# Mutating an antibody Fv against a bacterial RNA-binding protein

Target, a bacterial RNA-binding protein: MRVSEFGFVRTPLRRELVDLILRGEKTAGAALLVDYESEGEELPPVGERSVLLDYHDEPVGVIETTEVQVVRAADVDEQFARDEGEGFESVADWRVAHERFFGLSTETYREFTGDPNWRFDDDSMVVCERFKLVRTL

Starting Fv (chains H: and L:, each numbered sequentially; target residues carry no prefix): VH: EVQLQQSGAELVRAGSSVKMSCKASGYDFTDYLMNWVKQRPGQGLEWIGYINPESGDTKYNEKFKGKTTLTVDKSSSTAYMQLRSLTSEDSAVYFCAREYYIIRTVSLDYWGQGTTLTVSS VL: DIQMTQTTSSLSASLGDRVTISCRASQDISKYVNWYQQKPDGTVSLLIYYASNLHSGVPSRFSGSGSGTDYSLTISNLEQEDIATYFCQQYYRDPFTFGGGTKLEIK

A model of the two together, with the target as the first chain:
């Protein structure tokens, strides 16, 4: 069973995101396609279960993938932004937050892609995953 | 009990370099980005950039690219900022500040006491 | 860069007063604004994050409000320790930018 990680390891952001999932308020999340490609990993198929880790890297839940779409960052829709459960009032709010979040790893993505000018932009491919909490641990 | 202790005031000649420090205590140094802020009298506050103490990754305000270098020493929980090719425009108080990052919030929740830099001709 | 404007650079008030400090962004920043207090000794502290949330340990007489381009910090029941310069700061886009500050003095 693969691990599903939200936010950065051992950060207040992870604690907040995981709490939202455990309360059933967060049912969607976004990653970059380059994250999967750089590790040679397949996207999670519908029905796959994964382990949710907390702030301390301890298992706290199991989630099940219900939908996966790969879209341009510019094509993330308003319903997905709301389903993230993070209080985004619009897709524009989603975009500002994710420019910050993905932007913190810009040098890592430059290394993965071999593009010294890479940055998260409208053409970046986003893996939009929907999921449900199966059980708490 | 989060504390950021900055190095003492510096008086340096124009054209030289200076390196100042910010020692963190009371929290896990590598879990939070460290930001740097410049304050000139009458000029307000200017964001310089940040460093990720875990990875060493940095981001700079374009105004300070080429002027500044941010580094860390994980083993001493200390962040450093080097300023090069000093001019009188670099005379200011420089702060380090810890970033607190949660959903829809990025804030500088703890600040050092500031390091005063005076650049003489 | 997003410009943050505090048109009032200096403000005088009496102990016990209610004061409001304003901040305007050059574009909609969706409440992505913080407020900081700098004491006369130079010490800087976070007061308000995300426009209206009180940072831990900050007295409840401080409050923040606003949306879009217009934001404000309110201090009710002004106390001597509130003598400081107050800065707004946006984090909607890099680079982070600050307002010019509003210095609060007691009459």
């Amino acid at each position: 069973m693969r691990v599903s990680e939200f936010g950065f390891v051992r950060t207040p952001l992870r604690r907040e995101l995981v709490d939202l999932i455990l309360r059933g308020e967060k049912t969607a999340g976004a990653a970059l396609l380059v994250d999967y490609e750089s590790e040679g990993e397949e996207l999670p198929p519908v029905g796959e279960r994964s382990v949710l880790l907390d702030y301390h890297d301890e298992p706290v839940g199991v989630i099940e993938t219900t939908e996966v779409q790969v879209v341009r960052a510019a094509d993330v829709d308003e319903q997905f932004a709301r389903d993230e459960g993070e209080g985004f009032e619009s897709v524009a709010d989603w975009r500002v937050a994710h420019e910050r979040f993905f932007g913190l790893s810009t040098e890592t993505y430059r290394e993965f892609t071999g593009d010294p000018n890479w940055r998260f932009d409208d053409d970046s491919m986003v893996v939009c995953e929907r999921f449900k909490l199966v059980r708490t641990l | 009990e989060v504390q950021l202790q900055q190095s003492g005031a510096e008086l340096v000649r124009a054209g030289s370099s200076v390196k100042m420090s910010c020692k963190a205590s009371g929290y896990d140094f590598t879990d939070y980005l460290m930001n740097w802020v410049k304050q000139r009298p009458g000029q307000g506050l200017e964001w310089i950039g940040y460093i990720n103490p875990e990875s060493g990754d940095t981001k700079y305000n374009e105004k300070f690219k080429g002027k500044t270098t941010l580094t860390v020493d994980k083993s001493s929980s200390t962040a450093y900022m080097q300023l090069r090719s000093l001019t009188s425009e670099d005379s200011a108080v420089y702060f380090c500040a810890r970033e607190y990052y949660i959903i829809r919030t990025v804030s500088l929740d703890y600040w050092g006491q500031g390091t005063t830099l005076t650049v003489s001709s | 860069d997003i410009q943050m404007t505090q048109t009032t650079s200096s403000l005088s008030a009496s102990l016990g007063d209610r004061v409001t400090i304003s901040c305007r962004a050059s574009q909609d920043i969706s409440k992505y604004v913080n407020w900081y207090q700098q004491k006369p000794d130079g010490t800087v502290s976070l007061l308000i994050y995300y426009a209206s949330n009180l940072h831990s340990g900050v007295p409840s007489r401080f409050s923040g409000s606003g949306s879009g381009t217009d934001y404000s910090l309110t201090i009710s029941n002004l106390e001597q320790e509130d003598i400081a310069t107050y800065f707004c700061q946006q984090y909607y886009r890099d680079p982070f930018t600050f307002g010019g500050g509003t210095k609060l003095e007691i009459k």

All structures and outcomes here come from computation, and none reflects a measured affinity.

## Variant 1

How does H:I102K/L:D94Y compare with the starting design?

Prediction: It underperforms in silico. H:Lys102 keeps the contact with Pro12 and reaches Glu16, but both L:Asp94 and H:Glu99 lose their salt bridges to Arg100, a plausible cost.

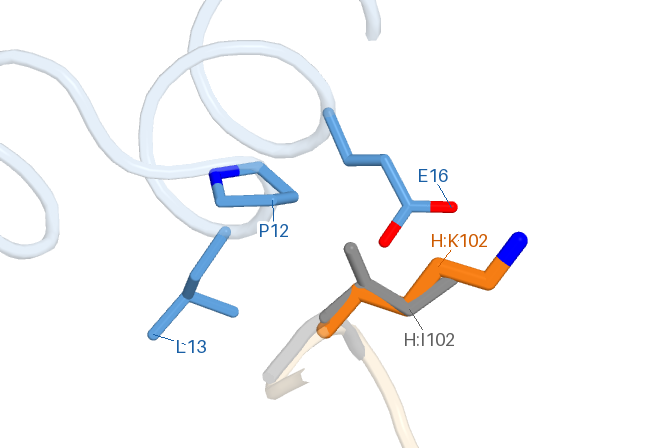
H:I102K beside Pro12, Leu13 and Glu16, with the old side chain gray, the new one orange and target residues blue. Only one of the repeated predictions is pictured each time, with dashes for its possible hydrogen bonds; only those that persist from model to model count as bonds in the text.

## Variant 2

What does H:L33I/H:R104L/L:R93L/L:F96M do?

Prediction: It roughly ties in silico with the start, which remains the current lead. H:Leu104 keeps Phe88 but cannot make arginine's hydrogen bonds to the Glu86 and Gly87 backbone, and light-chain salt bridges to Glu99 and Arg100 disappear. New packing, including H:Ile33 against Leu104, may compensate.

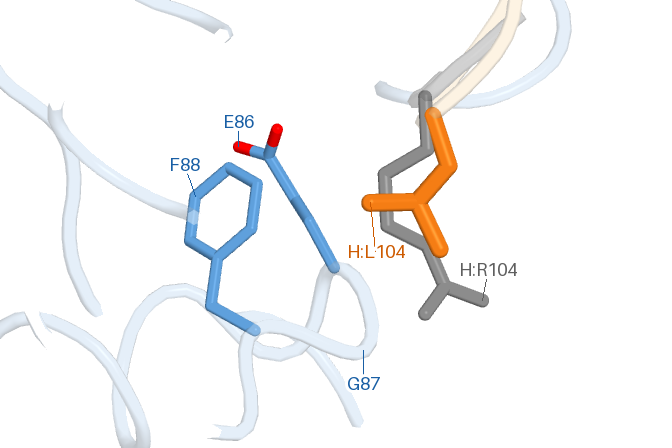
H:R104L near Glu86, Gly87 and Phe88.

## Variant 3

How does H:D31E/H:R104K fare?

Prediction: It outperforms the start in silico and becomes the current lead. H:Glu31 rests against Arg10, as aspartate did. H:Lys104 gives up the hydrogen bond to Glu86, keeps Gly87 and Phe88, and forms a salt bridge with Asp93. That pairing may help, though neither mutation is tested alone.

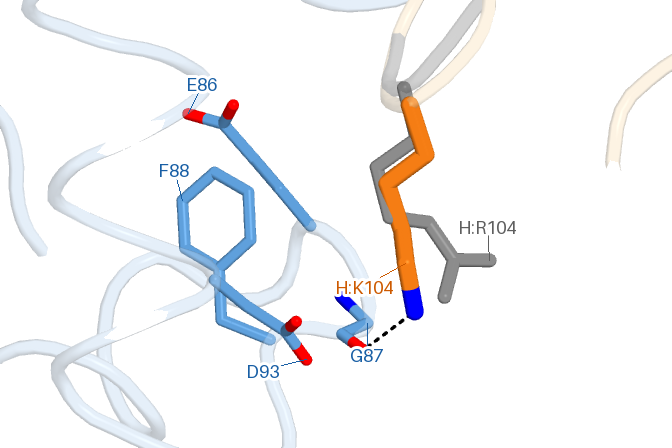
H:R104K with Glu86, Gly87, Phe88 and Asp93.

## Variant 4

What follows from L:Y32N?

Prediction: This variant underperforms the current lead in silico. L:Tyr32 hydrogen-bonds to Asp93 and lies against Val96, whereas asparagine seems too short to hold either. The bridge from H:Lys104 to Asp93 also goes.

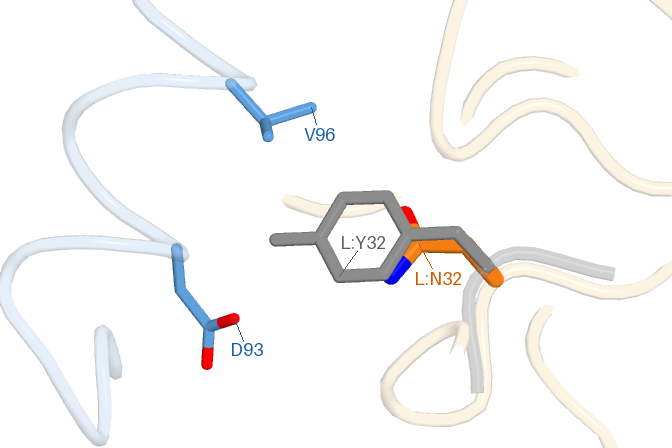
L:Y32N beside Asp93 and Val96.

## Variant 5

What is the effect of H:E99D/H:Y101F/H:I103W/L:Y91D?

Prediction: The combination underperforms in silico. Both new aspartates pair with Arg100, but the pose shifts and H:Phe101 lacks tyrosine's contact with that arginine. H:Trp103 leaves Glu16 and Leu17 for a patch including Gly87 and Phe88, which H:Lys104 loses. The bulky indole may be displacing its neighbor.

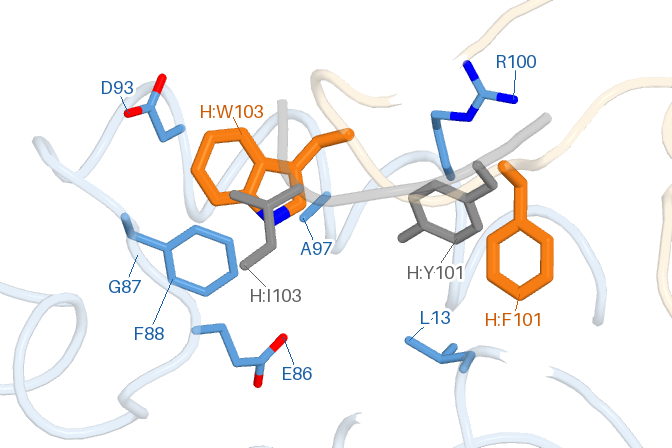
H:I103W/H:Y101F near Leu13, Glu86, Phe88 and Arg100, with the old binder overlaid on the new pose.

## Variant 6

Where does H:Y100I/H:I102K stand?

Prediction: In silico, it underperforms the current lead. H:Ile100 loses the tyrosine's contact with Pro12, while H:Lys102 keeps Pro12 and adds Glu16. H:Lys104 also stops packing against Gly87 and Phe88, so lost packing may outweigh the gains.

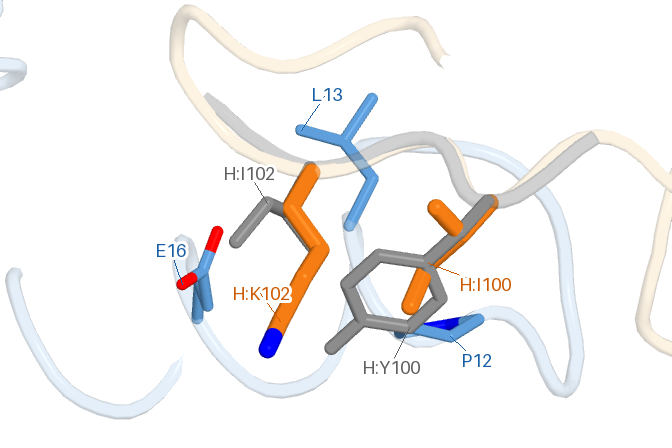
H:Y100I/H:I102K around Pro12, Leu13 and Glu16.

## Variant 7

What happens with L:Y91I?

Prediction: The mutation underperforms in silico. L:Tyr91 only grazes Val96, and isoleucine makes no lasting contact. Elsewhere H:Lys65 approaches the like-charged Arg110, but the contacts offer no clear explanation.

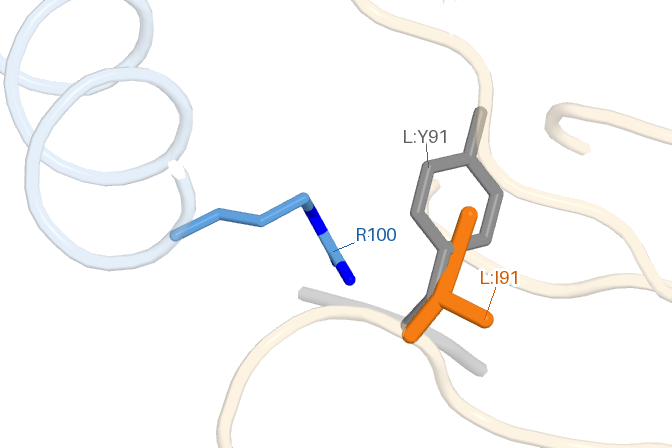
L:Y91I shown with Arg100.

## Variant 8

How does the design respond to H:E99Y/H:Y101R?

Prediction: It underperforms by a wide margin in silico. The complex cannot be modelled reliably, so its contacts are unknown. The mutations remove an acid paired with Arg100 and a ring lying against Leu13, Arg100 and Leu104. Adding positive charge beside Arg100 plausibly compounds the loss.

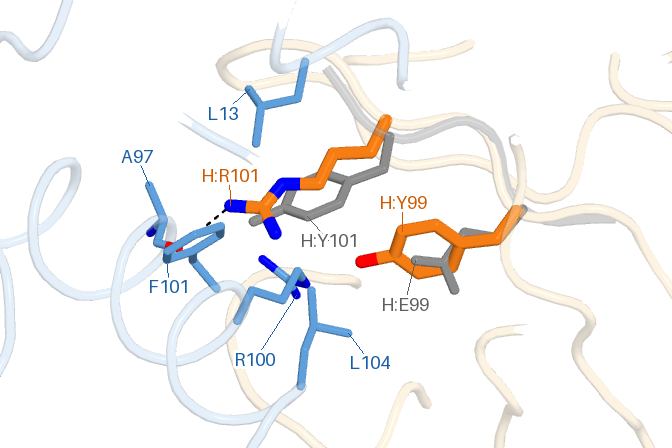
H:E99Y/H:Y101R with Leu13, Arg100, Phe101 and Leu104.

## Variant 9

What comes of H:Y50E/H:I102Y?

Prediction: The pair underperforms in silico. H:Glu50 replaces packing against Arg100 with a salt bridge, and H:Tyr102 leaves Pro12 to hydrogen-bond with Glu16. However, the H:Ile103 backbone loses its bond to Glu16 and H:Lys59 nears Arg100. The new polar contacts may not repay these costs.

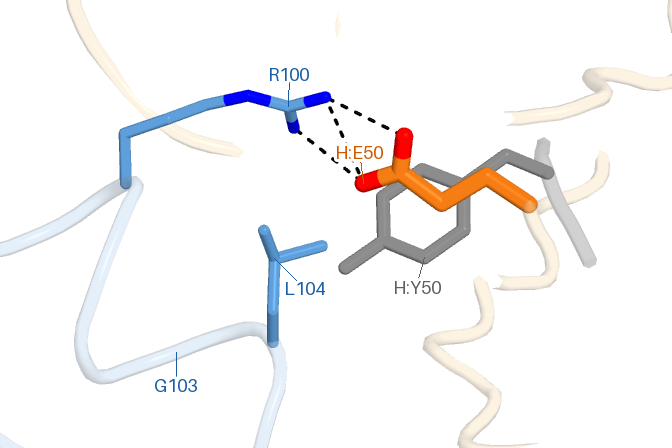
H:Y50E beside Arg100, Gly103 and Leu104.

## Variant 10

What does H:Y101L do on its own?

Prediction: It heavily underperforms the current lead in silico. Leucine touches Phe8 and Leu13, but loses tyrosine's packing against Arg100 and Leu104 and its hydrogen bond to the Phe101 backbone. This suggests that spanning the site takes an aromatic ring, beyond simple hydrophobicity.

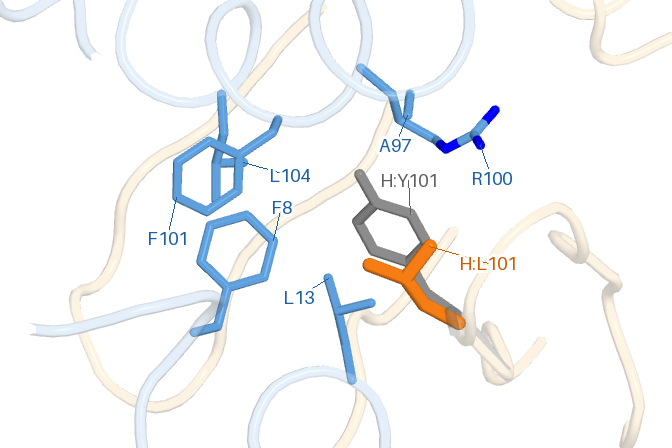
H:Y101L among Phe8, Leu13, Arg100, Phe101 and Leu104.

## Variant 11

How does H:L33D/H:Y50K/H:Y100R/H:I103V compare?

Prediction: It draws about level in silico and is not carried forward. H:Val103 keeps the backbone bond to Glu16 but loses Leu17, H:Asp33 holds no contact, and H:Arg100 only brushes Pro12. H:Lys50 puts positive charge near Arg100, which loses its bridge to H:Glu99. Although L:Tyr91 gains a backbone bond to Arg100, the contacts do not explain the tie.

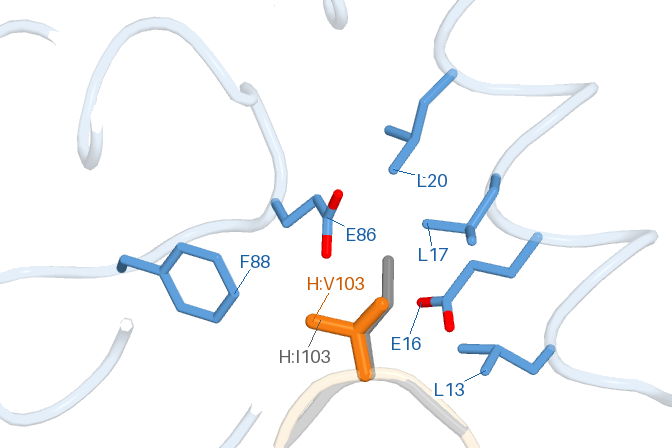
H:I103V near Leu13, Glu16, Leu17 and Glu86.

## Variant 12

What results from H:Y101F/H:I102L?

Prediction: This pair underperforms in silico. H:Phe101 trades the hydroxyl's hydrogen bond for packing against the target's Phe101, while H:Leu102 keeps Pro12 and adds Glu16. The lost bond or leucine's different branching could matter, but the two are not separated.

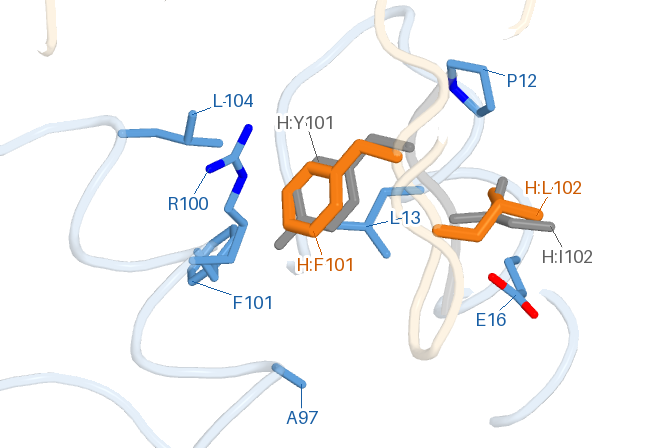
H:Y101F/H:I102L with Pro12, Leu13, Glu16, Arg100 and Phe101.

## Variant 13

How does H:I102V fare?

Prediction: It outperforms in silico and is adopted as the current lead. Valine sits against Pro12 just as isoleucine did, while H:Lys104 loses its packing against Gly87. A smaller beta-branched side chain may fit more easily, though the contacts show no obvious gain.

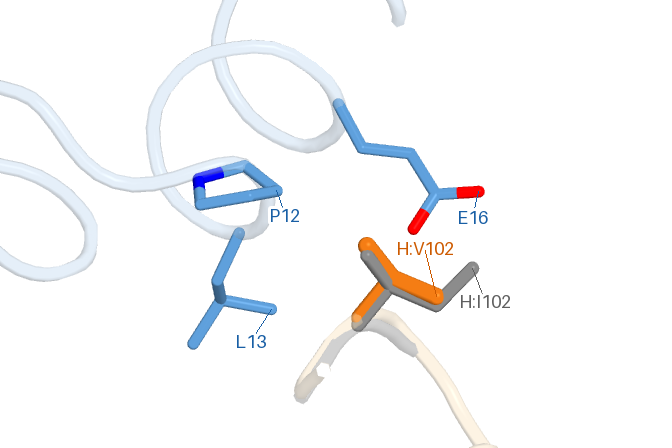
H:I102V beside Pro12, Leu13 and Glu16.

## Variant 14

What is the effect of H:E31D/H:Y100I/H:V102T/L:Y32R?

Prediction: In silico, the variant greatly underperforms the current lead. H:Asp31 gains a salt bridge to Arg10, and L:Arg32 gains one to Asp93 while losing Val96. Neither H:Ile100 nor H:Thr102 holds Pro12. Exposed charge pairs seem a poor substitute for this nonpolar packing.

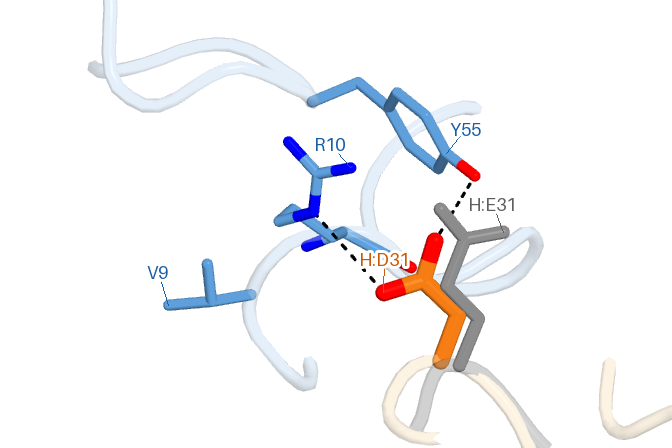
H:E31D near Val9, Arg10 and Tyr55.

## Variant 15

What happens with H:L33E/L:Y91H?

Prediction: It underperforms sharply in silico. H:Glu33 still meets Leu104, and L:His91 skims Val96 as tyrosine did, so the contacts explain little. Holding a carboxylate against nonpolar Leu104 may be costly.

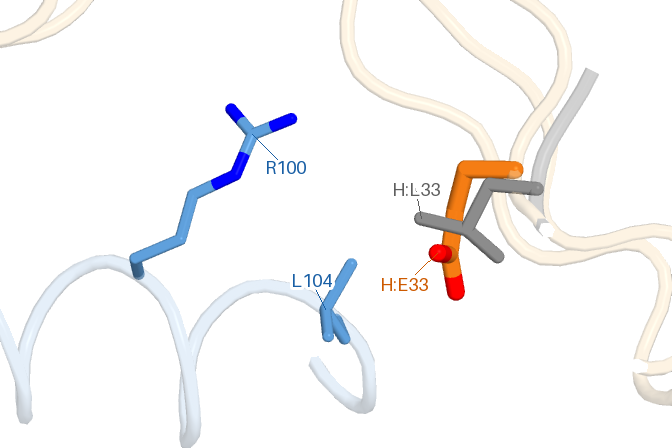
H:L33E beside Arg100 and Leu104.

## Variant 16

Where does H:D57N/H:Y101F/H:I103P/H:T105I stand?

Prediction: It outperforms the current lead in silico and replaces it. H:Asn57 now reaches Glu107, and H:Phe101 adds packing against the target's Phe101. H:Pro103 cannot donate the backbone hydrogen bond to Glu16, but it adds Leu13 and may stiffen the loop. H:Ile105, like the threonine before it, has no stable contact. No single mutation can take the credit.

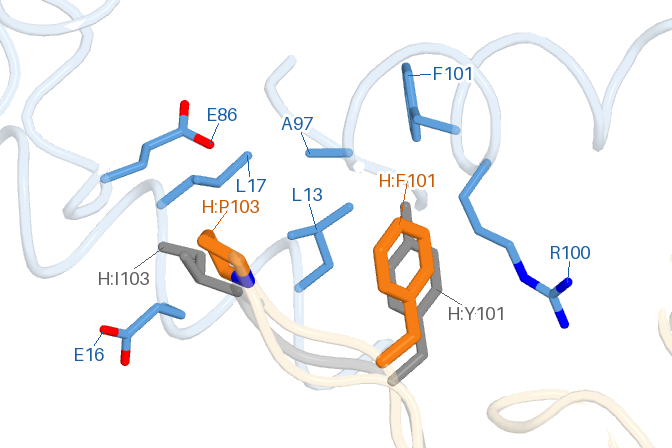
H:Y101F/H:I103P among Leu13, Glu16, Leu17, Glu86 and Phe101.

## Variant 17

What does H:K104R/L:Y92K do?

Prediction: The pair underperforms in silico. H:Arg104 stays against Gly87 and Phe88 but lacks lysine's hydrogen bond to the Gly87 backbone. L:Lys92 still touches Val96, though perhaps less snugly than a ring does.

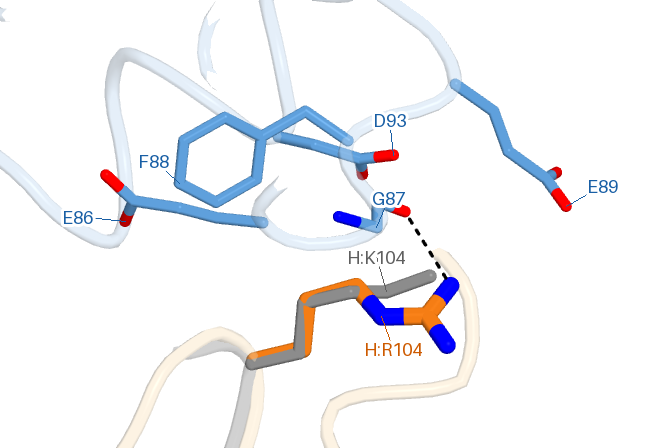
H:K104R near Glu86, Gly87, Phe88 and Asp93.

## What this target wants from a binder

The best design is variant 16, which carries H:D31E/H:D57N/H:Y101F/H:I102V/H:I103P/H:R104K/H:T105I. It far outperforms the start in silico, with a confidently predicted interface.

Final sequence: VH: EVQLQQSGAELVRAGSSVKMSCKASGYDFTEYLMNWVKQRPGQGLEWIGYINPESGNTKYNEKFKGKTTLTVDKSSSTAYMQLRSLTSEDSAVYFCAREYFVPKIVSLDYWGQGTTLTVSS VL: DIQMTQTTSSLSASLGDRVTISCRASQDISKYVNWYQQKPDGTVSLLIYYASNLHSGVPSRFSGSGSGTDYSLTISNLEQEDIATYFCQQYYRDPFTFGGGTKLEIK

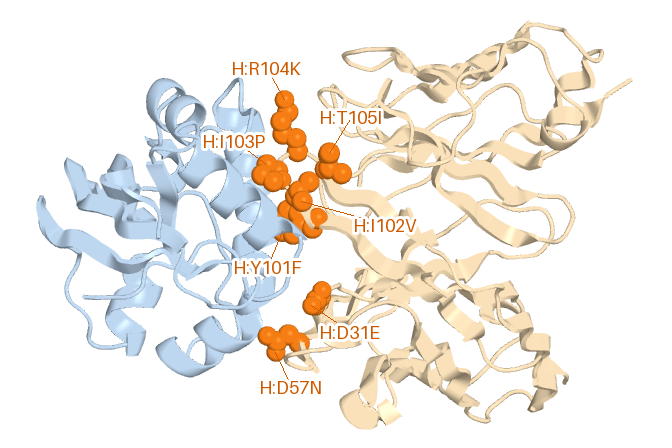
The final complex, with the target pale blue, the binder pale orange and side chains that differ from the start as orange spheres.

The predictions favor a largely nonpolar CDR-H3. H:Tyr100 and a compact H:Val102 cover Pro12, an aromatic ring at H:101 spans Leu13, Arg100 and Leu104, and proline or a modest aliphatic residue at H:103 lies by Glu16. H:Lys104 reaches Gly87 and Phe88.

Around this core, the favored design pairs the acids H:Glu99 and L:Asp94 with Arg100, and H:Asp28 and H:Glu31 with Arg10. L:Tyr32 and L:Tyr92 cover Val96, while H:Leu33 and H:Tyr50 cover Leu104.

Single mutations argue against giving up the rings at H:101, L:32 and L:91. Less certainly, because the evidence comes from combinations, the predictions disfavor long or bulky residues at H:102, tryptophan at H:103, and trading nonpolar packing for extra salt bridges.